Tuning a minibinder against a durum wheat OTU domain protein

The target, an OTU domain-containing protein from Triticum turgidum subsp. durum: MSEFRAQLGSFGLKIVEVTADGNCFFRAMGDQLEGDEGQHIKYREMVVHYILEHREEFEPFIEDEVPFDDYCDSMMKDGTWAGNMELQAGSLVTGRNICIHMLNSPRWYINNFSGREASNMVHLSYHHGEHYNSVRLTEDPCQDRFQCSQHQQQCSNESERLKEIFKQISL

The starting binder, 64 residues long: QMRKLTEKEKRELQNAMAYLNEVINKFYQAIRSGELSDEEKEEVKRLAHKIQRAIDFIPKLLSQ

The two are predicted to dock like this:
Amino acid sequence: MSEFRAQLGSFGLKIVEVTADGNCFFRAMGDQLEGDEGQHIKYREMVVHYILEHREEFEPFIEDEVPFDDYCDSMMKDGTWAGNMELQAGSLVTGRNICIHMLNSPRWYINNFSGREASNMVHLSYHHGEHYNSVRLTEDPCQDRFQCSQHQQQCSNESERLKEIFKQISL
Amino acid sequence: QMRKLTEKEKRELQNAMAYLNEVINKFYQAIRSGELSDEEKEEVKRLAHKIQRAIDFIPKLLSQ
């Protein structure tokens, strides 16, 4: 953990830890989009409903022995771990590209949107193949949310700054 | 594989996992395009399952 924090710290980024309870992708999305990991139920429901509404786009990626409706029923349950399908659906339903940070590794992306929409990127860290956390600018003054009346303005500045940081560390 | 991985080997597997995830993302985009034949969709499905199994296995190697 400390090495990962140092890696991100060198780019002006920090890890905001979320509860490690099988909901962590949805908690990290809640932190990224609203500053509140407690919104994980809402994001899980949004993601699963998107998958249900776009069956033809997702069903090919489910293993043959798992019926589509059974997969969705399981993913709707609290604590079911998100996989790549949920990251895809999460990107699509929220209108945000996703950047995944990993220790000593290049970032990788779910890039569903281009042009101006690329500025709406969500940043997550991925730990040991098991856990997601939220990634924010080190100077982010919002601990999470309701106490920060300037949160919306700060988030716009953060998006532009994150783009500049990633231009500098690309390649 | 009984021996512990070096830090370099762990980094190489993490890089491979990142690359494989981006390939899966391209497969989602291809399916979503609506331009694939039924035969092409079946091939994407077969390749995606194999790639996802590799992605799922890499963390087990990293945890040694």

The binder has two helices. Helix 1 runs from the target's N104–P106 loop, past the strand residue W108, to a hydrophobic patch around F58, F61 and M85. Helix 2 meets the target's P60–D64 stretch and reaches its G129. All structures and effects on binding here are computed, not measured. Each round mutates the current lead, initially the starting binder.

Round 1. R11Q, I24R and R32H all fall in helix 1. R11 rests on target N104, I24 grazes target N84, and R32 lies against target E57 and L92 while hydrogen-bonding to N112. According to the model, binding drops sharply, and the mutations are discarded. The variant cannot be placed reliably, so contacts offer no explanation.

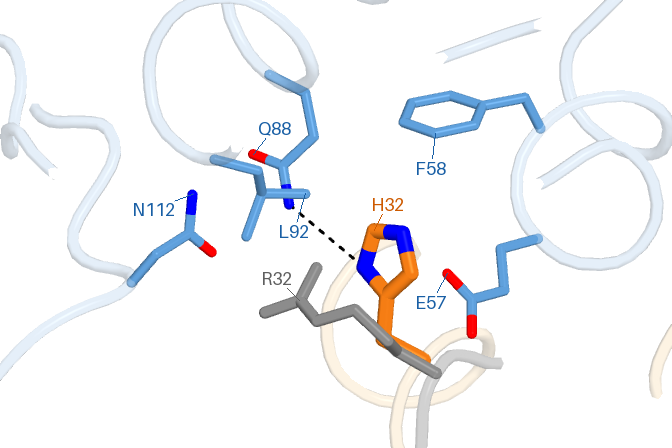
R32H among target E57, F58, Q88, L92 and N112, with the old side chain gray, the new one orange and target residues blue. Here and below, any dashes link polar atoms that lie close in one sampled model; a bond that most other predictions lack is treated as absent in the text.

Round 2. Q14F and Q52A replace glutamines that skim the target's M102–S105 loop and N84, respectively, while R32Q changes the arginine bonded to target N112. The predicted effect is strongly unfavorable, again without a trustworthy structure. Both rounds so far remove R32, which suggests it matters, though neither isolates it.

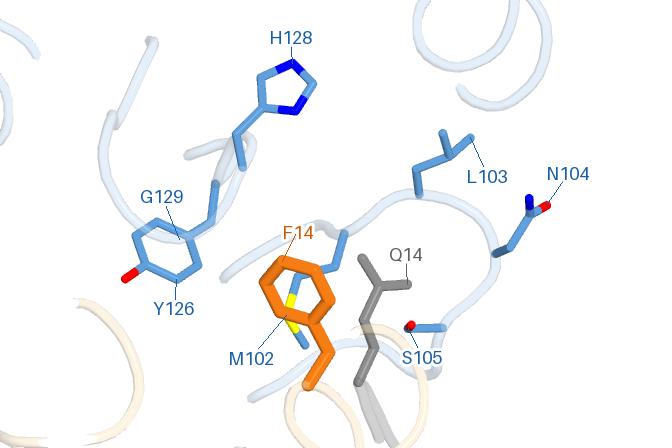
Q14F beside the target's M102–S105 loop.

Round 3. Next come Q14R, N25K and V44L. N25 hydrogen-bonds to target Q88, whereas Q14 and V44 only brush the target's M102–S105 loop and F61. Computed affinity falls far below the current lead's. Burying a charged lysine in place of N25 could be costly, but with no dependable pose that is a guess.

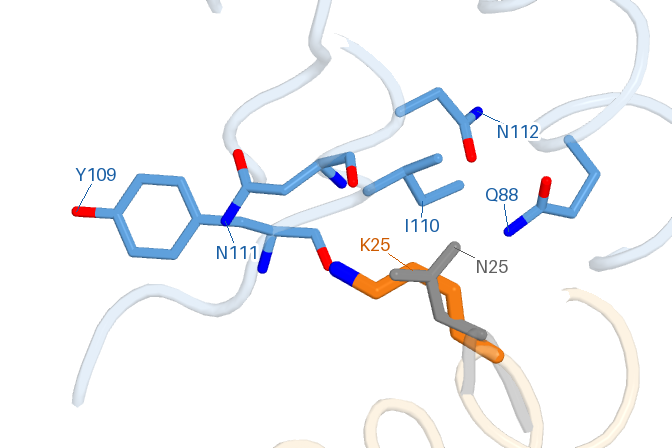
N25K, overlaid on the earlier design's pose, near target Q88 and Y109–N112.

Round 4. Y28F removes the hydroxyl from a helix 1 ring seated among target F58, F61, M85 and Q88. This hurts predicted binding, and the starting design stays in front. The ring keeps those neighbors and adds target N84, while binder R32 trades its bond to target N112 for a salt bridge with E57. The hydroxyl may suit this partly polar pocket.

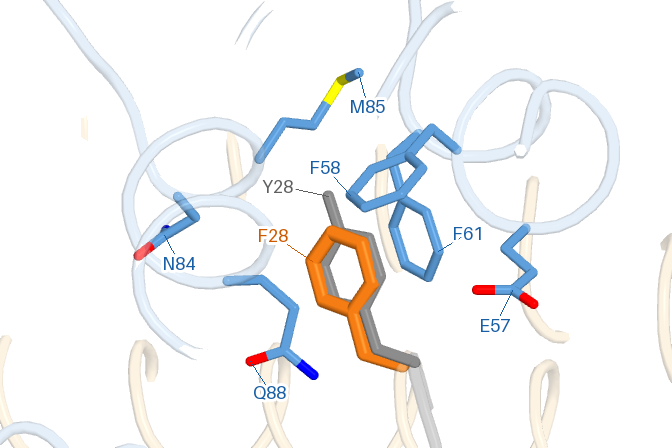
Y28F among target F58, F61, N84, M85 and Q88.

Round 5. Y28F returns in that pocket with Q14S and I24F, at positions making slight contact with the target's M102–S105 loop and N84. The variant is likely on par with the current lead, which stays. S14 bonds through its backbone to target S105, and F24 lies against target F61 and N84. That added packing may offset the cost of Y28F.

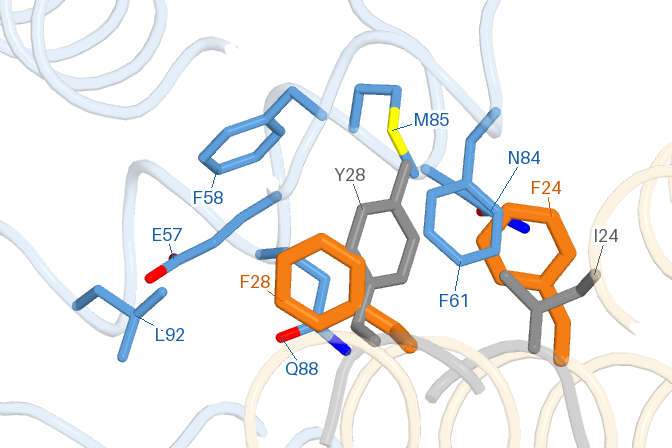
Y28F and I24F near target F58, F61, N84, Q88 and L92.

Round 6. E7K, M17F and I31W span helix 1. E7 has no stable partner, M17 grazes target M102 and Y126, and I31 rests on target E57 and F61. Modelled binding increases, and all three are carried forward. F17 now sits against target M102 and Y126, while W31 covers target P60 and F61 and hydrogen-bonds to the E56 backbone. K7 finds no steady partner here. The aromatics plausibly fill space better, with tryptophan also supplying an NH donor, but their contributions cannot be separated.

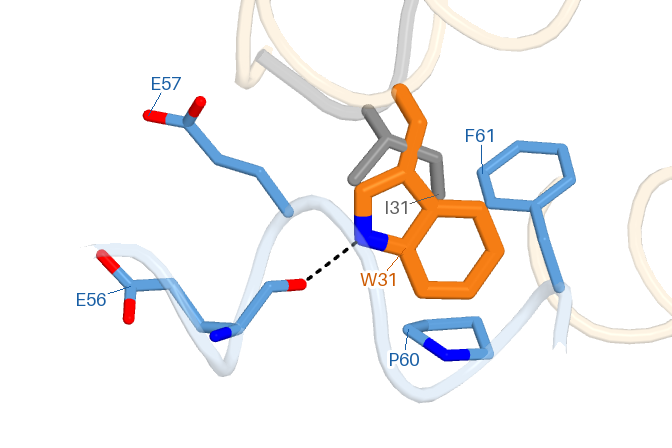
I31W beside target E56, E57, P60 and F61.

Round 7. Q14S comes alone. In the current lead, Q14 bonds to the target's L103 backbone and, through its own backbone, to S105. The predicted effect is neutral, and Q14 stays. Serine keeps the backbone bond and nestles against target S105, which may make up for its shorter reach.

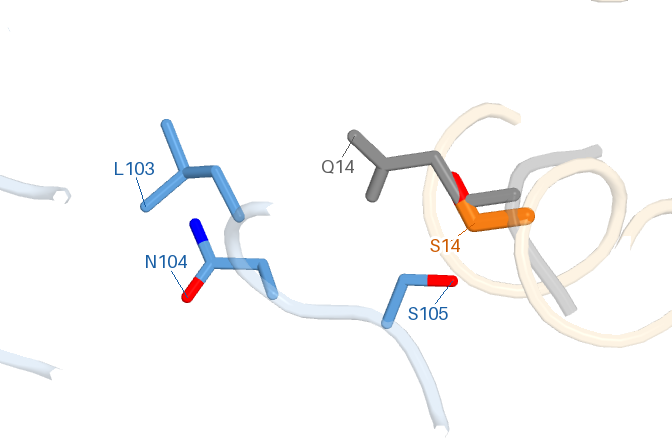
Q14S next to target L103, N104 and S105.

Round 8. P59A changes a helix 2 proline resting on target G129. In silico, affinity improves, making this the current lead. Alanine keeps that contact, while binder F17 gains target W108 and binder N25 bonds to the target's Y109 backbone. Proline lacks the backbone NH a helix needs, so a more regular helix is a reasonable explanation.

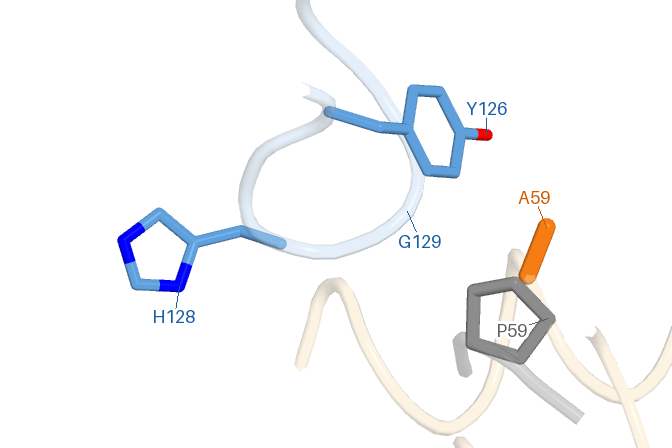
P59A near target Y126, H128 and G129.

Round 9. N25Q, Q29I and S63R alter three hydrogen-bonding residues: N25 pairs with target Q88 and Y109, Q29 with target N111 and N112, and S63 with target H128, backbone to backbone. The set neither helps nor hurts predicted binding and is not kept. Q25 and I29 lose those bonds, though Q25 touches target I110. R63 stretches over target W81, G129 and E130 and bonds to the G129 backbone. Gains and losses may cancel.

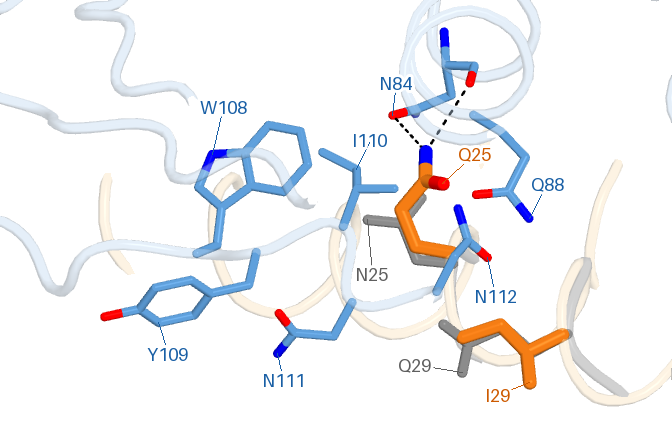
N25Q and Q29I near target Q88 and W108–N112.

Round 10. H49Y replaces a helix 2 histidine that contacts target F61 and I62 and bonds to the backbone of P60 and I62. The variant is likely a poorer binder, so H49 stays. Tyrosine makes no lasting contact, and the salt bridges from binder K45 and R53 to target D64 and E63 disappear. The larger ring probably cannot reproduce histidine's bonding geometry.

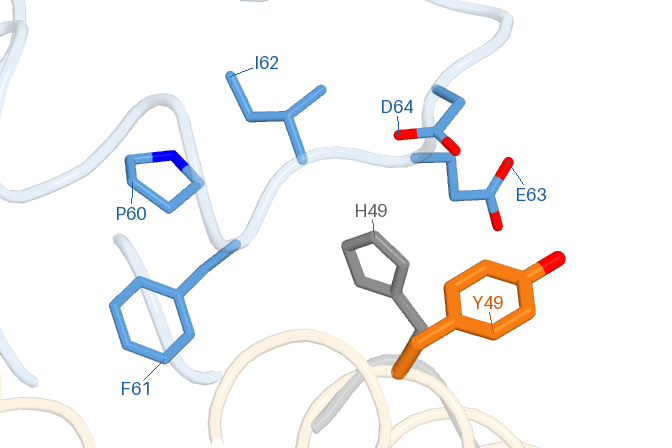
H49Y beside the target's P60–D64 stretch.

Round 11. N25Q and S63R, at the positions bonded to target Q88, Y109 and H128, now accompany F27L, which replaces a ring lying on target F61. The model leaves binding about unchanged, and the current lead stands. Q25 and R63 behave as in round 9, while L27 hardly reaches target F61. Again, the arginine may be covering losses elsewhere.

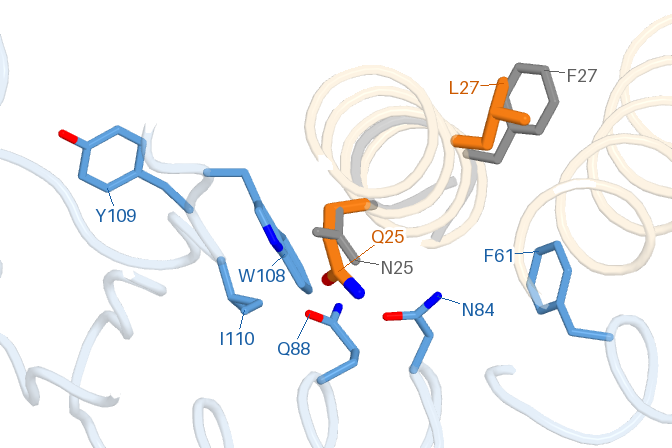
N25Q and F27L near target F61, Q88, Y109 and I110.

Round 12. F27E, Y28F and W31K change three aromatics around target F61, of which W31 also engages target E56, E57 and P60. The predicted effect is strongly unfavorable, and none is kept. E27 and F28 still touch target F61, but K31 scarcely does, and binder H49 loses its contact with that ring. Replacing aromatic cover with charges probably suits this greasy patch badly.

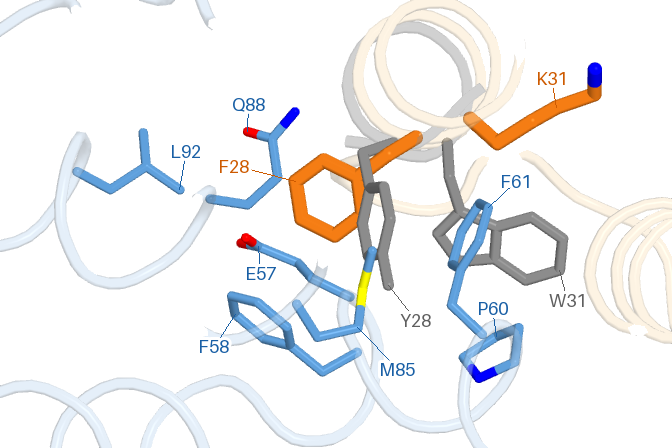
Y28F and W31K around target E57, F58, P60 and F61.

Round 13. Q29I and S63R, at the positions bonded to target N111, N112 and H128, are joined by Q52L in helix 2, where the glutamine bonds to target N84. Computed affinity improves, and this becomes the current lead. L52 contacts target F61 and N84, and R63 again spans target W81, G129 and E130. I29 makes little contact, but binder N25 takes over the bonds to target N111 and N112. Compared with round 9, the advantage could come from adding L52, keeping N25, or both.

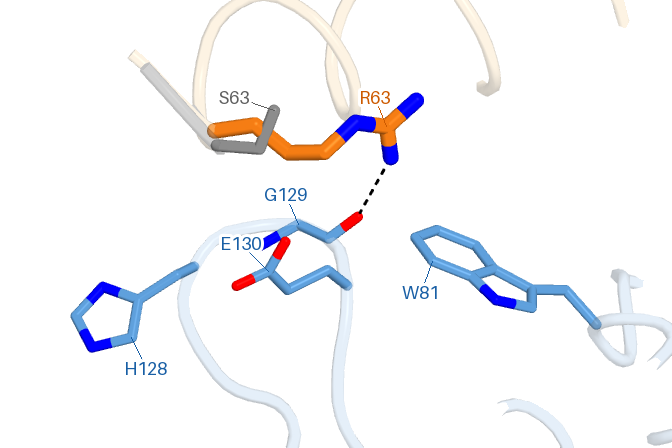
S63R near target W81, H128, G129 and E130.

Round 14. N21G removes a helix 1 side chain that bonds to target N84 and leans on W108. This neither helps nor hurts modelled binding, and N21 stays. Glycine retains only glancing contact with both, so the contacts do not explain the tolerance.

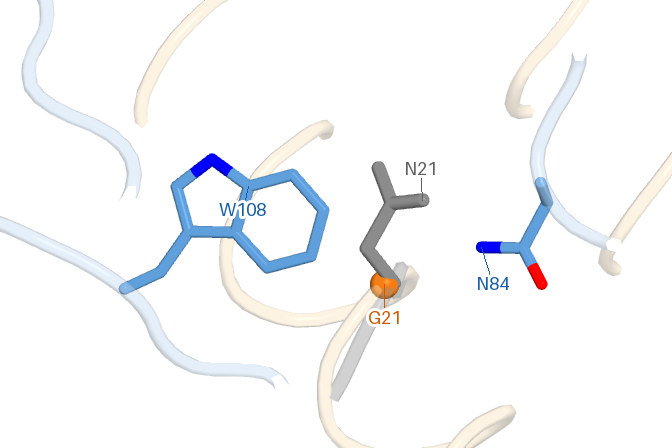
N21G beside target N84 and W108.

Round 15. N15E replaces a helix 1 asparagine bonded to target S105. The variant is likely on par with the current lead and is not adopted. Glutamate rests on target P106 instead, suggesting that the original bond is dispensable.

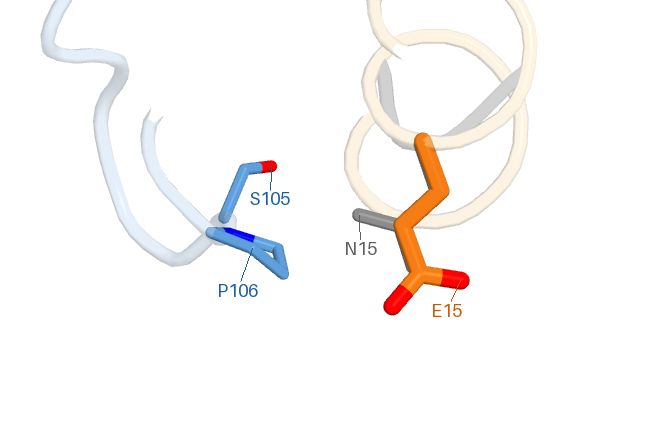
N15E next to target S105 and P106.

Round 16. The mutations are E22W, I29Y and L62Q. E22 lies on target W108 and bonds to the Y109 backbone, while I29 brushes target N111 and N112, and L62 brushes target H128 and G129. According to the model, binding decreases. W22 has no stable partner and Q62 remains peripheral. Y29 bonds to the target's N111 backbone, while binder N25 shifts from target I110–N112 to N84 and Y109. Losing E22's contacts or displacing N25 could be responsible.

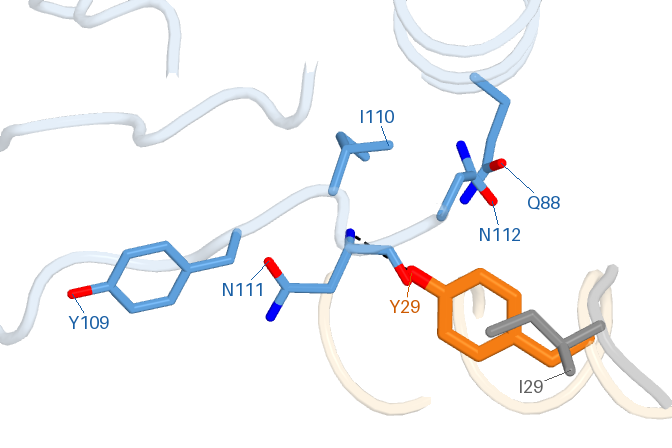
I29Y near target Q88 and Y109–N112.

The best design is the one from round 13, predicted to bind far better than the start. It carries E7K, M17F, Q29I, I31W, Q52L, P59A and S63R: QMRKLTKKEKRELQNAFAYLNEVINKFYIAWRSGELSDEEKEEVKRLAHKILRAIDFIAKLLRQ

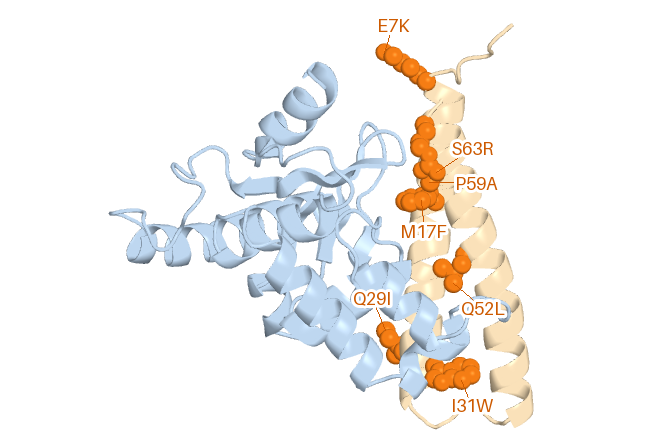
The final complex, with the target pale blue, the binder pale orange and side chains that differ from the start as orange spheres.

The predictions favor hydrophobic cover around target F61, supplied by binder F27, Y28, W31, A48 and L52, with tyrosine preferred to phenylalanine at 28. Beside that patch they favor histidine at 49 to bond with the target backbone, flanked by K45 and R53 facing target D64 and E63. Alanine is preferred to proline at 59. An aromatic at 17 against target M102 and Y126, and an arginine at 63 over target W81, belong to winning combinations, though neither is tested alone.

Along helix 1, the predictions support keeping the polar contacts of E22, N25 and R32, also on evidence from combined mutations, while binder positions 14, 15 and 21 each tolerate the single substitution tried. They argue against charges in place of the aromatics at 27 and 31, tyrosine at 49, and combinations that remove R32, put lysine at 25 or put tryptophan at 22.